Q: What is the target?

A: It is HVN35_01075, a UPF0235 protein from Methanobacteriaceae, and the binder is a nanobody. None of these designs has been made or tested; structures and binding outcomes alike are computed.

Q: Here are the sequences, each numbered consecutively along its chain.

Target: MNRVQSTAKGITVNIEVSPNSSKFQITGYNQWRQTLEVKIKAPPSKGKANKEIMKEFSKLTGYETEIVSGHKSRRKTLRINGITEQSFVNILKKLKIDL

Starting nanobody: QVQLQESGGGLVQAGGSLRLSCAASEHLDDYTVMGWFRQAPGKEREFVAAILWGLGDTYYADSVKGRFTISRDNAKRTQYLQMSSLKPEDTAVYYCAAKLGYTEDFRPERYSYWGQGTQVTVSS

Folding the sequences together gives this model.
């Protein structure tokens, strides 16, 4: 229920962000927090971090990504519009990430 | 704006081989899916093969599995389709195509960039 949720417009997924990394990377899934662990290049400035997150998830999936909560927090909820839960899970499996 | 240019098409005898190349005009994002489609006269454009640019994973239509191999050279921004054991039914215009997003949705409507096509003719 909490890892990825289907909506009428796609899915939502909770993420936890680590800034100032050498590259954008989804690194794992935290079963306790039910969050996808994400490293980003941008500094902790929320404007730059949020732009990178939306851009990179949109590129990874081919679907538009919005931040729907946690704009000022390292823990954020994303909505990925138009994608199915199964398609998103399959992408994560290609990256060696099991929910 | 990515532009795609195919080469390597031509006339070949049944049982023969050809290698198609497709060069991209600029660096490809790792999340790019490159691929090939083909269209025979009077038929719809059909999926042939795809490669995930960053990961290297490959996908093939059932009709070409075991005979065709897709690969890429990141430094040259070029993908290749090695076609072997060619049959007359492989005769078509072959199109290089690209999209963003690692979905396994290979419908032509998902692809944003297309080459002009190269003719492959397989004679008996």
């Amino acid at each position: 229920m909490n890892r990825v949720q289907s909506t009428a417009k796609g899915i939502t997924v909770n993420i936890e962000v680590s800034p100032n990394s050498s590259k954008f990377q989804i690194t794992g899934y935290n079963q306790w927090r039910q969050t996808l662990e994400v490293k980003i290049k941008a500094p902790p400035s929320k404007g730059k971090a949020n732009k990178e997150i939306m851009k990179e998830f949109s590129k990874l999936t081919g679907y538009e990504t919005e931040i729907v909560s946690g704009h000022k927090s390292r823990r954020k909820t994303l909505r990925i519009n138009g994608i199915t839960e199964q398609s998103f899970v399959n992408i994560l499996k290609k990256l060696k990430i099991d929910l | 704006q990515v532009q795609l240019q195919e080469s390597g098409g031509g006339l070949v005898q049944a049982g023969g081989s050809l290698r198609l190349s497709c060069a991209a005009s600029e660096h490809l994002d790792d999340y790019t899916v490159m691929g090939w489609f083909r269209q025979a006269p009077g038929k719809e454009r059909e999926f042939v093969a795809a490669i995930l640019w960053g990961l290297g994973d490959t996908y093939y239509a059932d009709s070409v599995k075991g005979r065709f191999t897709i690969s890429r050279d990141n430094a040259k921004r070029t993908q290749y389709l090695q076609m072997s054991s060619l049959k007359p039914e492989d005769t078509a215009v072959y199109y290089c195509a690209a999209k963003l997003g690692y979905t396994e949705d290979f419908r032509p409507e998902r692809y944003s960039y297309w080459g002009q096509g190269t003719q492959v003719t397989v004679s008996s």

Where is the site?

A: On the target, it spans helical residues Lys59, Leu60, Ile91 and Lys94, and loop residue Tyr63. Each candidate is compared with the parent, the best design so far.

Q: The binder's Leu55, in CDR2, rests against target Lys94. Would lysine in its place strengthen the grip?

A: No, the predicted grip is far weaker, and no reliable pose emerges. A positive charge beside Lys94 probably repels it.

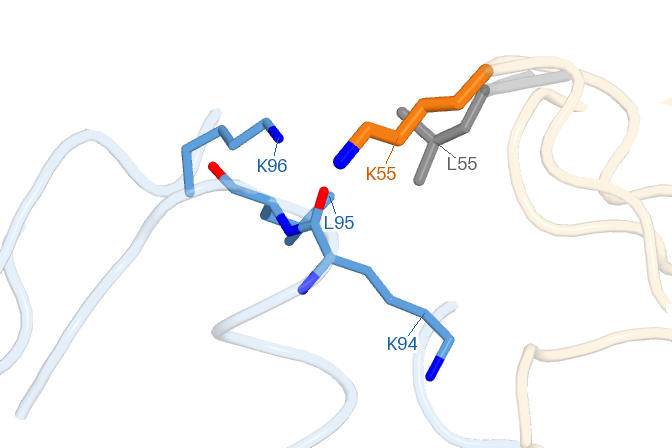
Lysine in place of Leu55, overlaid on the parent's pose near Lys94 and Leu95, with the old side chain gray, the new one orange and target residues blue. Throughout, dashed lines are the polar contacts of just the one model drawn; the discussion ignores those that don't recur across predictions.

Q: Gly101, in the binder's CDR3, makes a backbone-to-backbone hydrogen bond with target Lys59. What's the predicted effect of lysine in place of Gly101?

A: Negative, strongly so. The binder finds no convincing placement. Such close backbone contact may leave no room for a side chain.

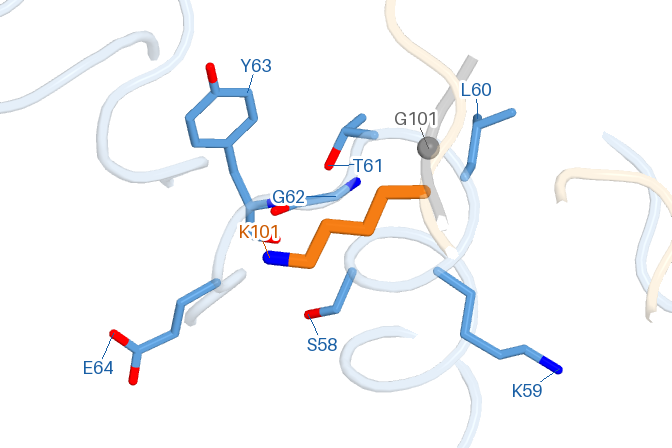
Lysine in place of Gly101, overlaid on the parent's pose near target Lys59 and Leu60.

Q: Does binding get worse or better with tyrosine in place of that same Gly101?

A: Much worse, most likely, with no dependable pose. Tyrosine is uncharged, so charge alone seems not to be the problem.

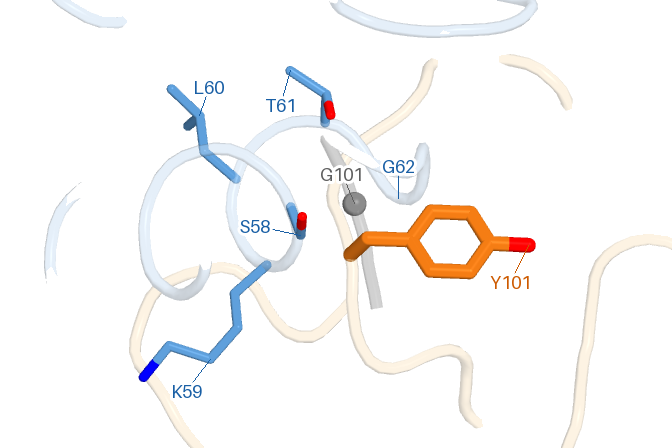
Tyrosine in place of Gly101, overlaid on the parent's pose near target Lys59 and Gly62.

Q: Report the expected outcome of threonine in place of Gly101, the backbone partner of target Lys59.

A: Likely far below the parent, and the pose is again uncertain. Even this small side chain seems to crowd the contact, or the loop may need a bend that only glycine adopts easily.

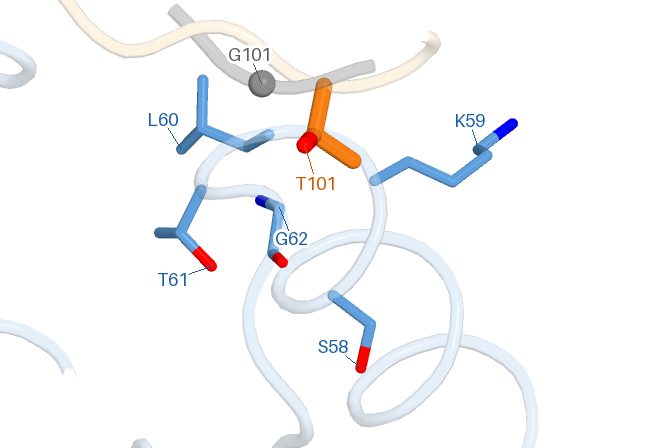
Threonine in place of Gly101, overlaid on the parent's pose near target Lys59 and Thr61.

Q: The binder's Thr103 only grazes target Thr61, Tyr63 and Ile91. Say whether valine in its place raises binding.

A: It does in the prediction, and this becomes the parent. Val103 settles against target Tyr63, Ile83 and Ser87, while the binder's Tyr59 gains a hydrogen bond to target Lys94. Exchanging a hydroxyl for a methyl probably suits this largely nonpolar patch.

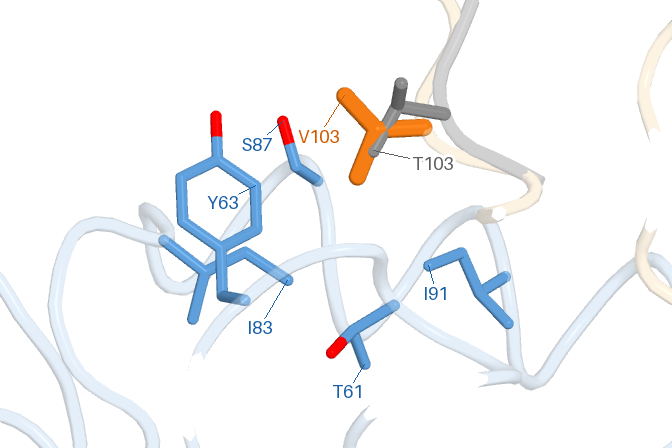
Valine in place of Thr103, with target Tyr63, Ile83 and Ser87.

Q: The binder's Asp29, in CDR1, lies against target Lys59 and forms a salt bridge with it. Is the candidate with asparagine there predicted to bind better?

A: No, predicted far worse. Asn29 keeps no lasting contact with the target. The two side chains are similar in size, so the missing negative charge is the likely cause.

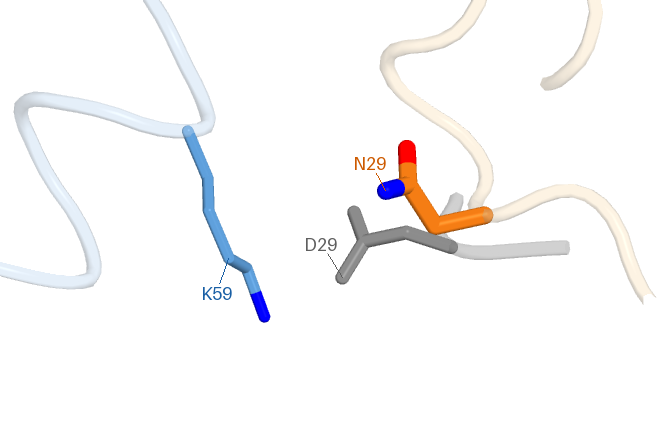
Asparagine in place of Asp29, with target Lys59.

Q: Would glycine in place of Val103, which contacts target Tyr63, Ile83 and Ser87, strengthen the grip?

A: No, it weakens the modelled grip. Gly103 makes a backbone hydrogen bond with target Thr61, and the binder's Asp57 gains a salt bridge to target Lys94. But Gly101 loses its bond to target Lys59, and the binder's Glu104 stops packing against Lys94. The new contacts apparently cannot repay these losses and the missing valine side chain.

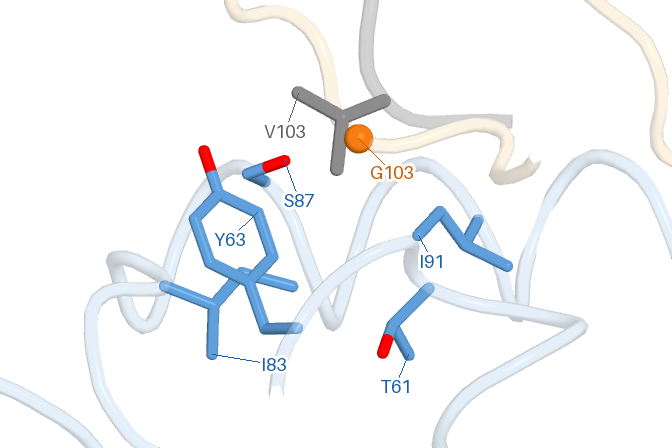
Glycine in place of Val103, with target Thr61, Tyr63 and Ile83.

Q: With Val103 present, Gly101 still bonds to the backbone of target Lys59. What's the predicted effect of threonine in place of Gly101 now?

A: Strongly negative, with no credible pose. The nearby valine does not appear to relax the need for glycine.

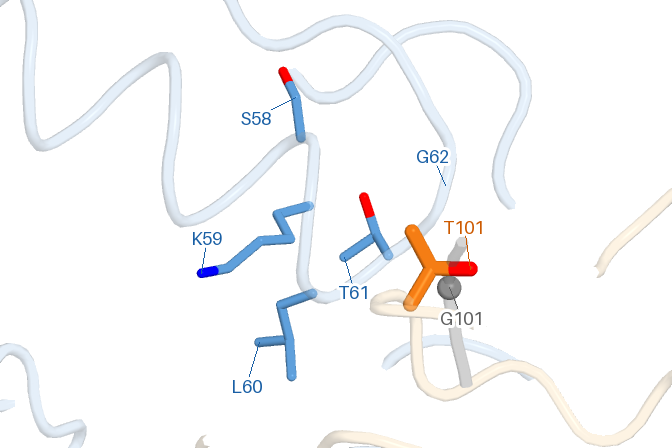
Threonine in place of Gly101 in the Val103 parent, with target Lys59 and Leu60.

Q: The binder's Tyr31 contacts target Lys59 and Leu60. Its Tyr102 contacts target Leu60 and Ile91, and bonds to Leu60 backbone to backbone. Is binding worse or better with lysine in place of Tyr31 and leucine in place of Tyr102?

A: Most likely neither, so the parent stays. Lys31 keeps both neighbours, and Leu102 keeps the backbone bond and Ile91. The binder's Leu100 now rests on target Lys59, and its Arg110 bonds to the backbone of target Gly62. Both replacements may be harmless, or their effects may cancel.

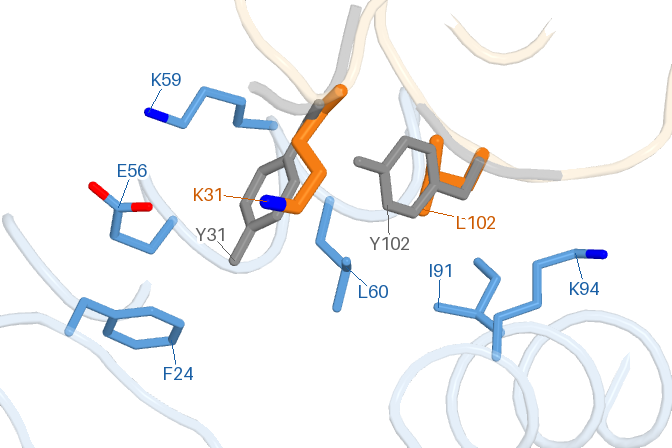
Lysine in place of Tyr31 and leucine in place of Tyr102, with target Lys59, Leu60 and Ile91.

Q: In the parent, Leu100 just brushes target Lys59 and Gly62, and Tyr102 meets Leu60 and Ile91. Report the expected outcome of phenylalanine in place of Leu100 with histidine in place of Tyr102.

A: Likely severely impaired, with no trustworthy pose. Phenylalanine may crowd the loop, or histidine may be too polar for its neighbours; the pair cannot tell us which.

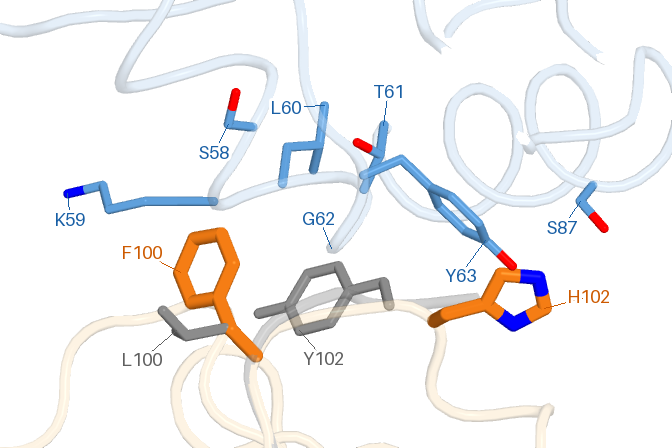
Phenylalanine in place of Leu100 and histidine in place of Tyr102, overlaid on the parent's pose near target Lys59, Leu60 and Gly62.

Q: Say whether leucine alone in place of Tyr102, against target Leu60 and Ile91, raises binding.

A: It does, as modelled, and it is carried forward. Leu102 keeps both contacts and the backbone bond, and the binder's Leu100 settles onto target Lys59. A smaller aliphatic side chain probably fits better here. This also suggests that Lys31 offset the gain earlier, perhaps through its charge beside Lys59.

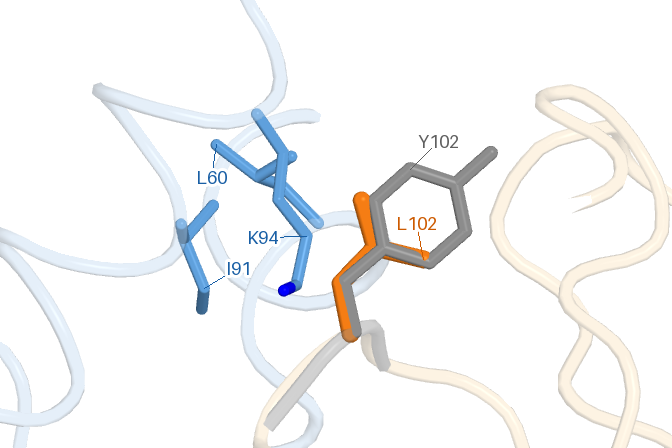
Leucine in place of Tyr102, with target Leu60 and Ile91.

Q: The binder's Tyr31 leans on target Lys59 and Leu60, while its Gly54 has no persistent contact. Is the candidate with phenylalanine in place of Tyr31 and arginine in place of Gly54 predicted to bind better?

A: Yes, predicted better, and both enter the parent. Phe31 keeps those neighbours and adds target Phe24, while Arg54 makes no lasting contact. Extra nonpolar packing is a plausible reason, but neither replacement appears alone, so the credit is uncertain.

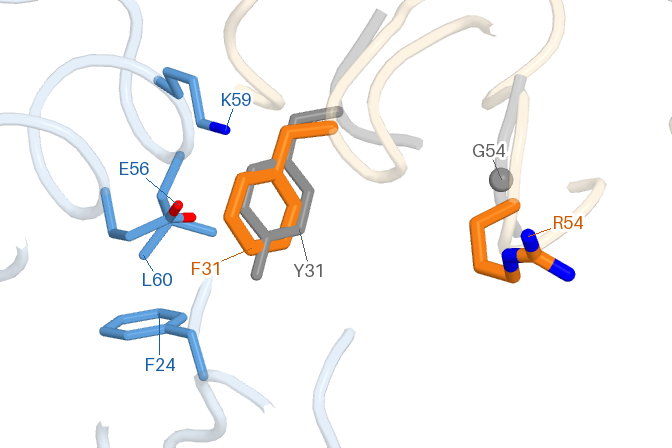
Phenylalanine in place of Tyr31 and arginine in place of Gly54, with target Phe24, Lys59 and Leu60.

Q: The binder's Tyr59 now only skims target Lys94, and Gly101 bonds to target Lys59. Would aspartate in place of Tyr59 with tyrosine in place of Gly101 strengthen the grip?

A: No, the computed grip weakens greatly, and the pose is unresolved. Tyr101 did the same alone, so this says little about Asp59.

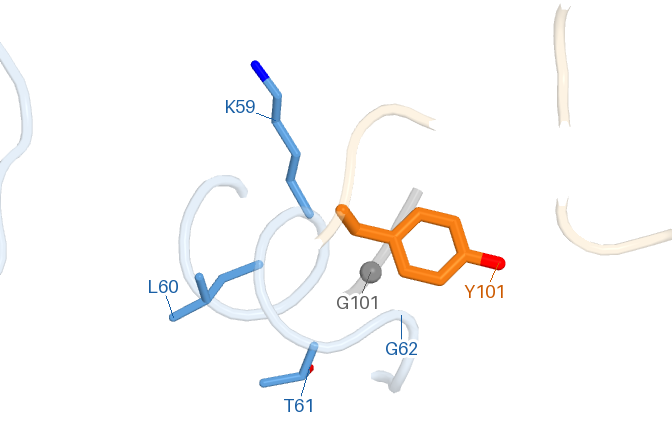
Tyrosine in place of Gly101, with target Lys59, Leu60 and Gly62.

Q: What's the predicted effect of tyrosine in place of Leu102, which contacts target Leu60 and Ile91?

A: Negative, by a wide margin. Tyr102 keeps both contacts and the backbone bond, so these do not explain the drop. Its direction agrees with the earlier preference for leucine.

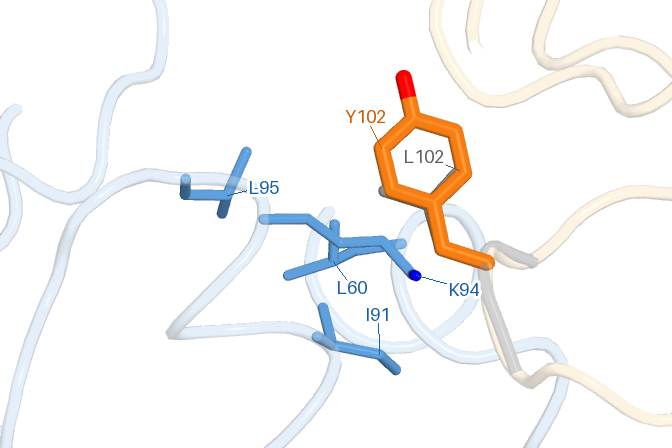
Tyrosine in place of Leu102, with target Leu60, Ile91 and Lys94.

Q: The binder's Phe31 contacts target Phe24, Lys59 and Leu60, and its Leu55 contacts Lys94. Is binding worse or better with isoleucine in place of Phe31 and tyrosine in place of Leu55?

A: Much worse, most likely. Ile31 misses Phe24, and Tyr55 only grazes Lys94 and Leu95. The binder's Asp29, Leu102 and Val103 each lose some packing, although its Asp57 gains a salt bridge to target Lys94 and its Asp105 a hydrogen bond to target Tyr63. The fit seems to loosen, and either replacement could be responsible.

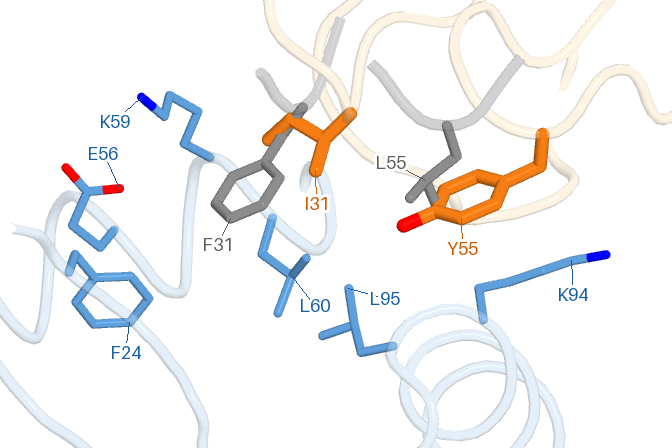
Isoleucine in place of Phe31 and tyrosine in place of Leu55, with target Phe24, Leu60 and Lys94.

Q: The binder's Leu52 also lies along target Lys94. Report the expected outcome of asparagine in its place.

A: Likely impaired relative to the parent. Asn52 hardly reaches Lys94. The same Asp57 and Asp105 bonds appear, but Val103 trades target Ile83 for Thr61, and Asp29 loses its packing on target Lys59. Leucine probably covers the hydrocarbon stem of Lys94 better than a polar amide can.

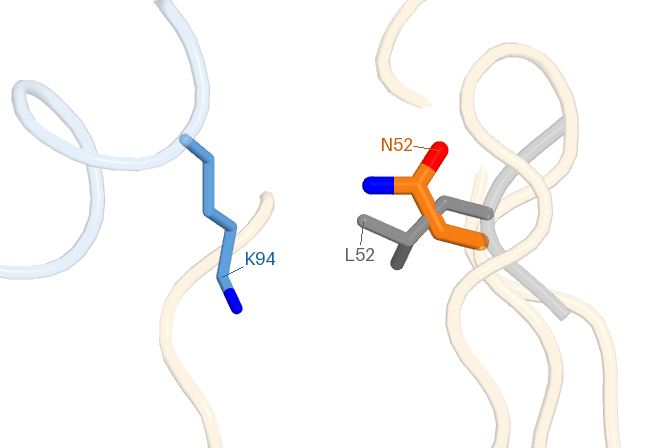
Asparagine in place of Leu52, with target Lys94.

Q: Which design is best overall?

A: The one carrying Phe31, Arg54, Leu102 and Val103. It is predicted to bind far better than the start, with a confidently modelled interface.

Its sequence: QVQLQESGGGLVQAGGSLRLSCAASEHLDDFTVMGWFRQAPGKEREFVAAILWRLGDTYYADSVKGRFTISRDNAKRTQYLQMSSLKPEDTAVYYCAAKLGLVEDFRPERYSYWGQGTQVTVSS

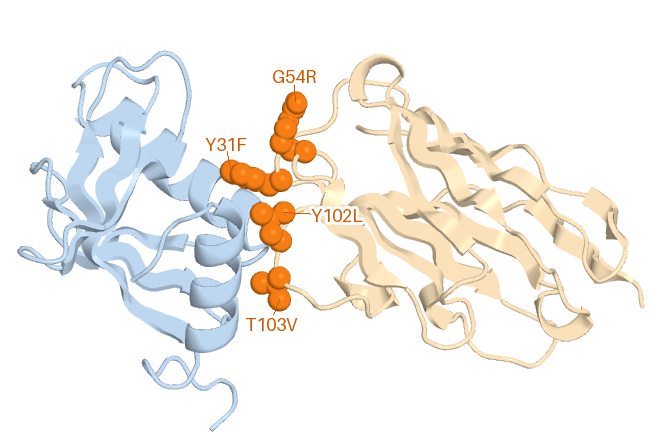
The whole final complex, with the target pale blue, the binder pale orange and side chains that differ from the start as orange spheres.

Q: What does this target want from a binder?

A: The predictions favor acidic and nonpolar partners for its two lysines. The binder's Asp29 pairs with target Lys59 while Leu100 rests against it, and the binder's Glu104 pairs with target Lys94 while Leu52 and Leu55 lie alongside.

In CDR3, they favor glycine at 101 and leucine at 102, bonded to the backbones of target Lys59 and Leu60, then valine at 103 against target Tyr63 and Ile83. The binder's Arg110 also meets Tyr63. Phenylalanine at binder position 31 reaches target Phe24, though its own contribution is uncertain, as is that of Arg54.

They disfavor side chains at binder position 101, losing the charge at 29, lysine at 55, asparagine at 52, tyrosine at 102 and glycine at 103. New polar contacts elsewhere do not appear to make up for lost packing.